The target is the molybdopterin synthase sulfur carrier subunit from Gammaproteobacteria.

Target sequence: MARVIMNSFLRDALGDAGSTLDPAGNLEIPVTSMRGLFTALDAEYPGCRNALSSAAVAIDGDIYTDALIEPLNETSEVVFIPAIEGG

Starting binder: SREERRRIAAEAYRRLRENGGELSSTELFAYVLDILEYLGEPREFSEEEREMLEIVSSIIRRIRAEGYTKLADFLERLYEEVINQ

A model of the two together, with the target as the first chain:
């Protein structure tokens, strides 16, 4: 199962259902690719794929602006990176 | 909301202080992102917010020391944007 690290951006992207999740509780999702991860998340939390569509992604220490083709495995840790614009 | 982001950043700060030794570099990265998102608004920093900046700086150094250079570089760029407003 790939491990998705909970942060405020992800929790907000999951919508109203995400508000019941532990803010520090990581998700374990049985997927083998980022495309699969987006599909599984959107199936459980409708609309989150669109909410996450512009996000960059950190996978195990590498940062991707377009991660759809990236593989995932049982040791993968994924962080969705919000757009942070300094003033 | 600003207050909600402050609460989230305070929680991230507490997790880093209390459990930081148990967190992976990816988890450290995610908590620092939450703190920096809160601190990214231009203004004078309070004492609490300066403490958050200190732990962010130390965590970035730790992430880099563990070999996660790309994550550390990303955070350092954001950190510099926050402090140079």
């Amino acid at each position: 199962m790939a491990r998705v690290i909970m942060n405020s951006f992800l929790r907000d992207a999951l919508g109203d259902a995400g508000s019941t999740l532990d803010p520090a509780g990581n998700l374990e999702i049985p997927v083998t690719s980022m495309r699969g991860l987006f599909t599984a998340l959107d199936a459980e939390y409708p609309g989150c794929r669109n909410a996450l569509s512009s996000a960059a992604v950190a996978i195990d220490g590498d940062i991707y602006t377009d991660a759809l083709i990236e593989p995932l495995n049982e040791t993968s840790e994924v962080v969705f990176i919000p757009a942070i614009e300094g003033g | 909301s600003r207050e909600e982001r402050r609460r989230i950043a305070a929680e991230a700060y507490r997790r880093l202080r209390e459990n930081g030794g148990e967190l992976s570099s990816t988890e450290l990265f995610a908590y620092v992102l939450d703190i920096l998102e809160y601190l990214g608004e231009p203004r004078e920093f309070s004492e609490e917010e300066r403490e958050m900046l200190e732990i962010v700086s130390s965590i970035i150094r730790r992430i880099r020391a563990e070999g996660y250079t790309k994550l550390a570089d990303f955070l350092e760029r954001l950190y510099e944007e926050v402090i140079n407003q």

Every structure and binding change here comes from a computational model, and none is measured.

## Trial 1

Should we expect A30→I with F74→D to leave binding intact, or change it? Change it, much for the worse, in the prediction. No reliable pose emerges. A30 in binder helix 2 lies against target V79, and F74 in helix 4 against I63 and I81. Extra bulk or a charge could each spoil this hydrophobic fit.

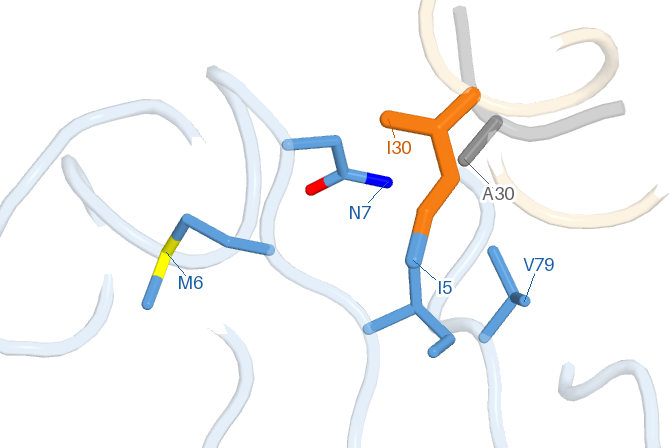
A30→I beside target I5, N7 and V79, with the old side chain gray, the new one orange and target residues blue. Throughout, dashed lines are the polar contacts of just the one model drawn; the text follows the consensus of the predictions, so the two can differ.

## Trial 2

Do T26→K and L33→I strengthen, weaken or preserve binding? They weaken it greatly, by this estimate, leaving the pose uncertain. In helix 2, T26 hydrogen-bonds to target E77 and L33 rests on I81. Lysine may be too long despite its complementary charge, or isoleucine's branching may fit badly.

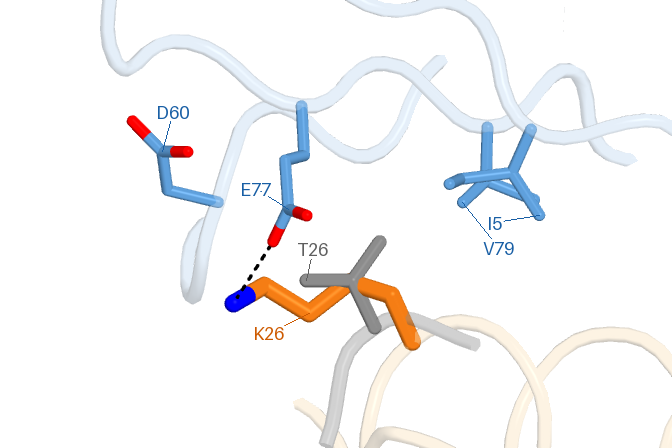
T26→K near target I5, D60 and E77.

## Trial 3

Say we put in F29→L and L71→Q: gain, loss or no real change? A large predicted loss, with no dependable pose. Binder F29 covers target A58, V79 and I81, while L71 meets G61 and I63. Shrinking one and making the other polar probably erodes the hydrophobic contact.

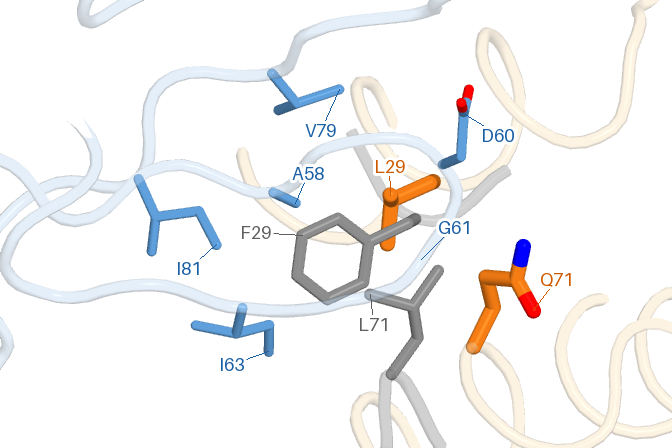
F29→L and L71→Q near target G61, I63, V79 and I81.

## Trial 4

Will K70→G with L71→D leave binding intact? No, it is predicted to be far worse, and the binder cannot be placed with confidence. Glycine gives up K70's salt bridge to target D62 and may loosen helix 4. Aspartate replaces a hydrophobic side chain with negative charge near that same acid.

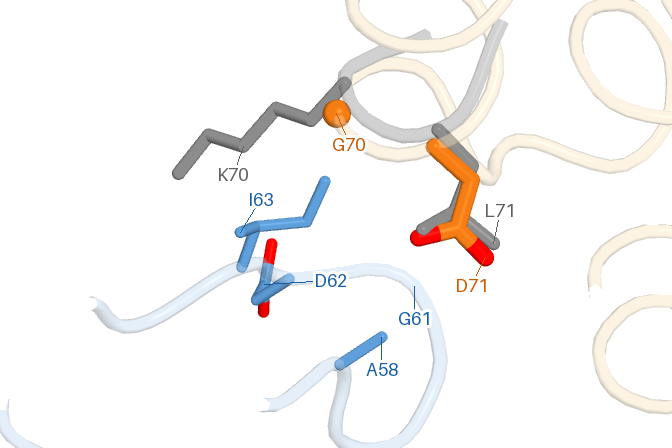
K70→G and L71→D beside target G61, D62 and I63.

## Trial 5

What is our best estimate for E11→F with T26→S? Stronger predicted binding, and this becomes the working design. In helix 1, E11 has no steady partner, whereas phenylalanine lies against the target's nonpolar loop residues P23 and A24. Binder S26 keeps the hydrogen bond to E77 and adds contact with I5.

Either mutation could supply the gain, which comes despite losing the salt bridge from binder E27 to target R3, and the packing of F29 on A58 and A30 on V79.

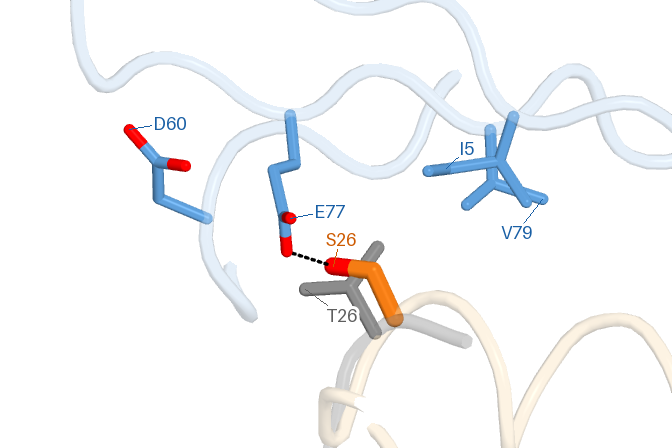
T26→S among target I5, E77 and V79.

## Trial 6

Suppose we introduce L71→W and L78→M: gain, loss or neither? No real change is predicted, so the working design stays. Tryptophan spreads across target A58 through I63 and hydrogen-bonds to the backbone of G61 and D62. Binder position 78 has no steady contact either way. The contacts do not explain why the wider footprint brings no gain.

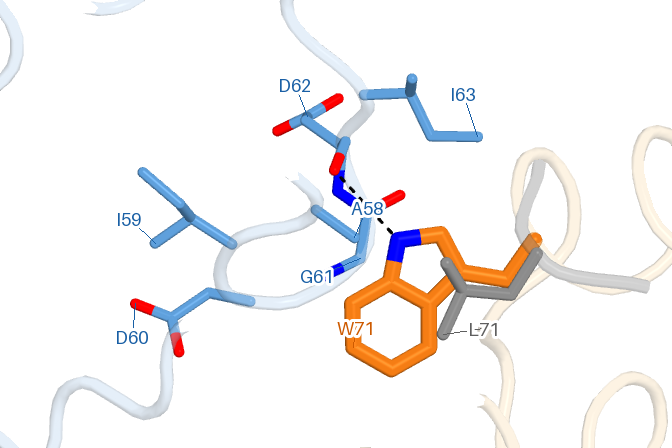
L71→W alongside target A58 through I63.

## Trial 7

Should S26→L with E27→L change binding? Yes, the model makes it much worse. The binder's hydrogen bonds from S26 to target E77 and from E27 to target N26 vanish, as does the one from neighboring S24 to E77. L26 touches D60, E77 and V79, but L27 only grazes I5. Packing seems a poor substitute for this polar network.

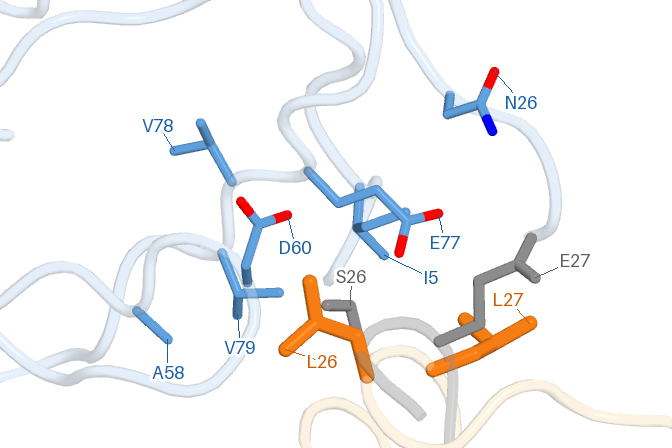
S26→L and E27→L near target I5, N26 and E77.

## Trial 8

Do S24→K and Y31→F strengthen, weaken or preserve binding? They weaken it, by this estimate. In the binder loop before helix 2, lysine trades serine's hydrogen bond to target E77 for a salt bridge, but also approaches the positive R3. Repulsion may outweigh the attraction. Binder position 31 only brushes the target with either ring.

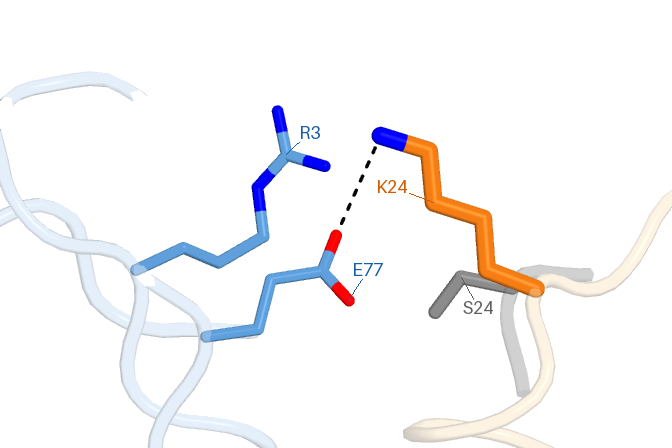
S24→K with target R3 and E77.

## Trial 9

Say we make F11→Y and D34→A: gain, loss or no real change? A large computed loss, without a trustworthy pose. Tyrosine adds a hydroxyl to the ring that meets target P23 and A24. Alanine removes helix 2's hydrogen bonds from D34 to the side chain and backbone of target S8, plausibly the greater cost.

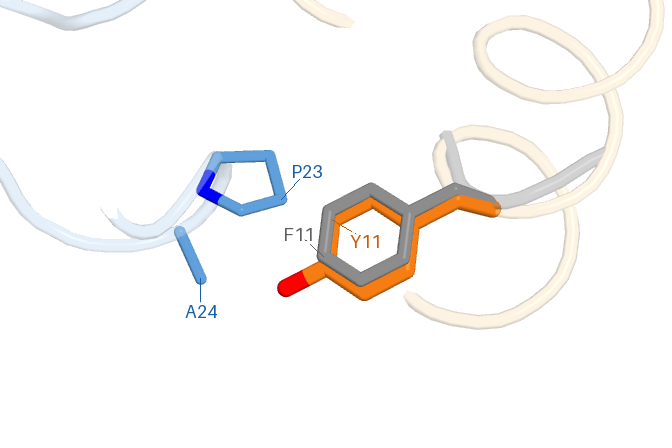
F11→Y laid onto the earlier design's pose, beside target P23 and A24.

## Trial 10

Can binding come through F29→V and E81→N intact? No, it is predicted to fall sharply. V29 still reaches target I81 but loses V79, suggesting it is too small. Binder N81 scarcely meets I84. Contacts also shift elsewhere: E27 loses its hydrogen bond to target N26, and K70 its salt bridge to D62.

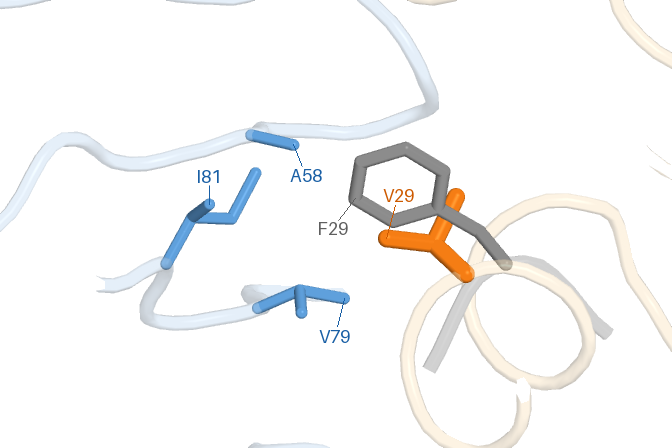
F29→V facing target A58, V79 and I81.

## Trial 11

What would we estimate for E27→H with E37→V? Weaker predicted binding. Histidine keeps glutamate's packing on target I5 and hydrogen bond to N26, while binder position 37 goes from grazing S8 to grazing I84. These contacts offer no clear reason for the decline.

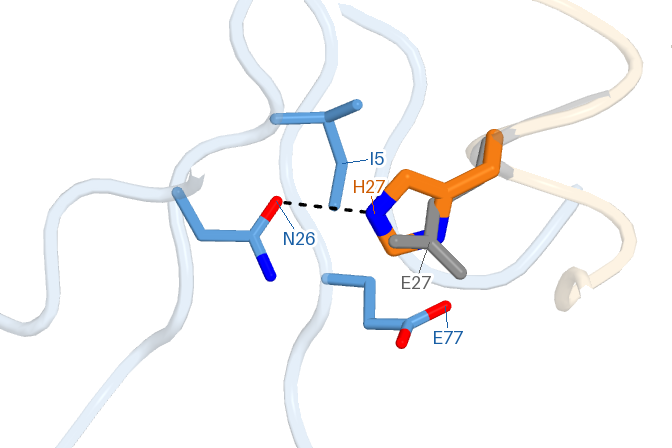
H27, from E27→H, beside target I5, N26 and E77.

## Trial 12

Suppose we build in S26→E and F29→Y: gain, loss or neither? A heavy predicted loss, with the pose unresolved. Glutamate puts negative charge where serine bonds to the target's acidic E77. Tyrosine brings a hydroxyl toward hydrophobic V79 and I81. Either could be responsible.

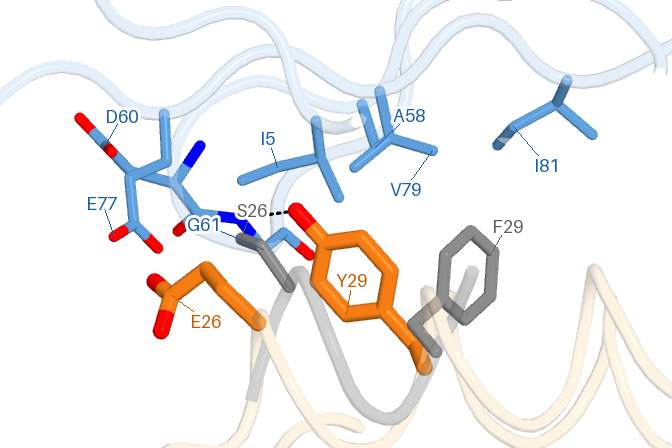
S26→E and F29→Y near target D60, E77, V79 and I81.

## Trial 13

Should I8→N with S26→I leave binding intact, or change it? Leave it intact, the model says, and the working design stands. Binder N8 keeps the contact with target S8 and adds a hydrogen bond to R11. I26 loses the hydrogen bond to E77 but packs against it and D60, and binder A30 regains V79. Gains and losses may cancel.

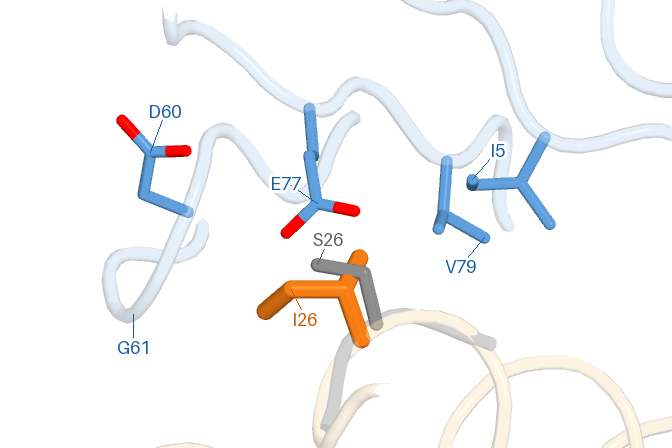
S26→I among target I5, D60 and E77.

## Trial 14

Do E4→R and S24→T strengthen, weaken or preserve binding? They strengthen it, by this estimate, and both enter the working design. In helix 1, E4 sits near the like charge of target D12, and arginine turns that repulsion into a salt bridge. T24 keeps the hydrogen bond to E77 and adds packing, while binder E27 recovers its salt bridge to R3. The credit cannot be divided between the mutations.

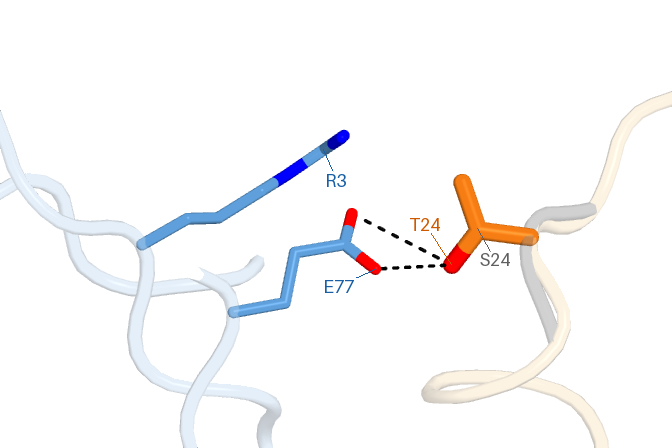
S24→T beside target R3 and E77.

## Trial 15

Say we add G40→S and E54→A: gain, loss or no real change? No real change is computed, and neither is kept. These positions, in binder helices 2 and 3, have no steady target contact before or after.

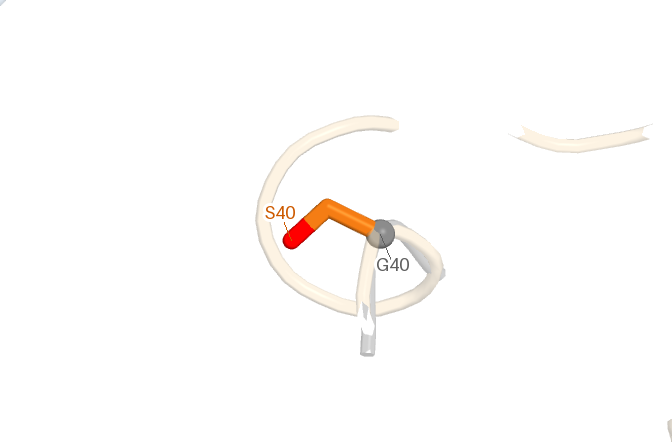
G40→S, with no target residue close enough to draw.

## Trial 16

Will E27→Y with D34→E change binding? Yes, greatly for the worse, as modelled. Y27 keeps the hydrogen bond to target N26 but cannot form the salt bridge to R3. E34 still bonds to S8 and gains a salt bridge to target R11. The larger side chains may displace the binder, since its R4 loses D12, I8 loses S8 and L33 loses I81.

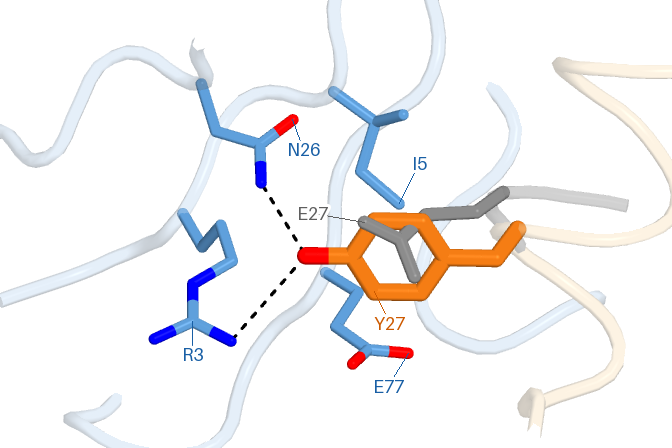
E27→Y among target R3, I5, N26 and E77.

## Trial 17

What is our estimate for R4→S with A30→N? Much weaker predicted binding, and no convincing pose. Serine forfeits the salt bridge to target D12. Binder A30 lies lightly against I5, M6, N7 and V79, where a larger, polar side chain may not fit.

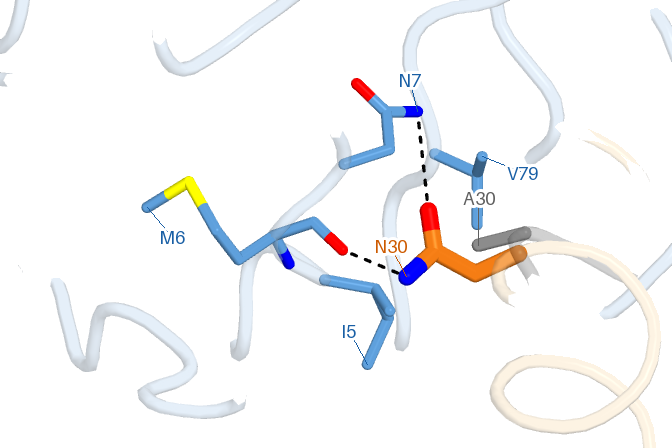
A30→N facing target I5, M6, N7 and V79.

## Trial 18

Suppose we combine S26→I and A30→D: gain, loss or neither? A large predicted loss, with no settled pose. Isoleucine cannot hydrogen-bond to target E77, but it was tolerated in trial 13, in a slightly different background. Suspicion therefore falls on aspartate, a charge in the narrow space by I5 and V79.

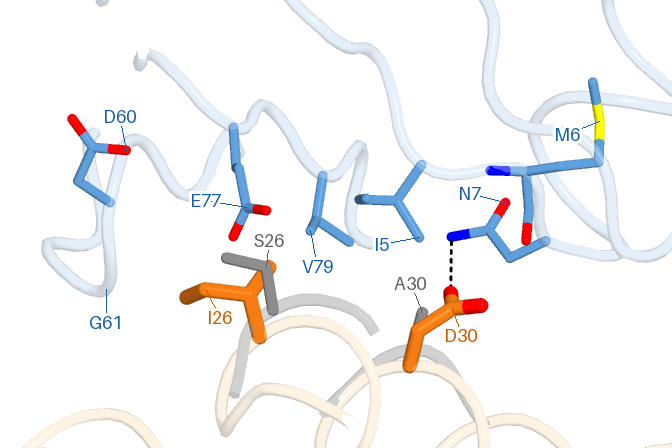
S26→I and A30→D near target I5, N7, E77 and V79.

## Trial 19

Should F11→Y with F74→Y leave binding intact? No, it is predicted to weaken. Y11 still meets target P23 and A24, and Y74 keeps I63 and I81 while adding I84. No lost contact explains the drop, though hydroxyls may be costly against nonpolar surfaces. The pose survives with Y11, which points toward D34→A as the main trouble in trial 9.

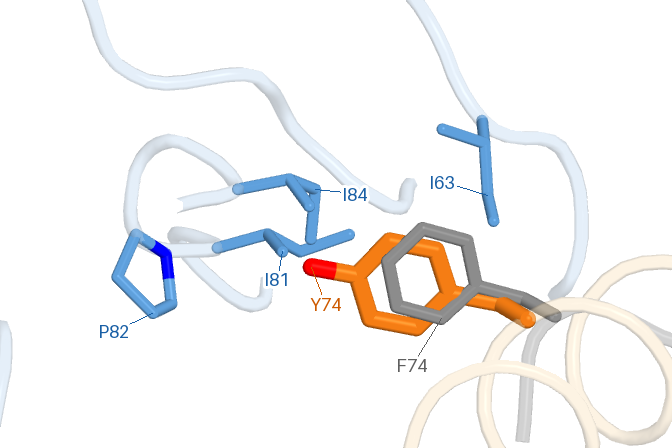
F74→Y against target I63, I81 and I84.

## The resulting design

The best design is that of trial 14, carrying E4→R, E11→F, S24→T and T26→S. It has a confidently modelled interface and is predicted to bind far better than the start.

Final binder: SRERRRRIAAFAYRRLRENGGELTSSELFAYVLDILEYLGEPREFSEEEREMLEIVSSIIRRIRAEGYTKLADFLERLYEEVINQ

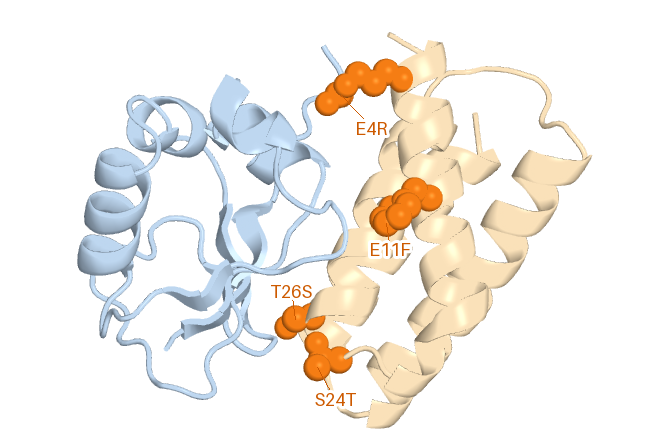
The final complex, with the target pale blue, the binder pale orange and the changed side chains as orange spheres.

So what does this target want? The predictions favor a hydrophobic center, with binder F29, L33, L71 and F74 covering target I63, V79 and I81, and a small alanine at position 30. On helix 1, they favor F11 against target P23 and A24, and a positive R4 opposite D12.

Around that center, they favor short hydroxyl side chains at binder 24 and 26 for target E77, glutamate at 27 for R3 and N26, aspartate at 34 for S8, and lysine at 70 for D62. Since mutations came in pairs, these individual preferences are inferences. The predictions argue against shrinking F29, enlarging A30, adding polar groups to the hydrophobic contacts, or placing long charged side chains at 24 or 26.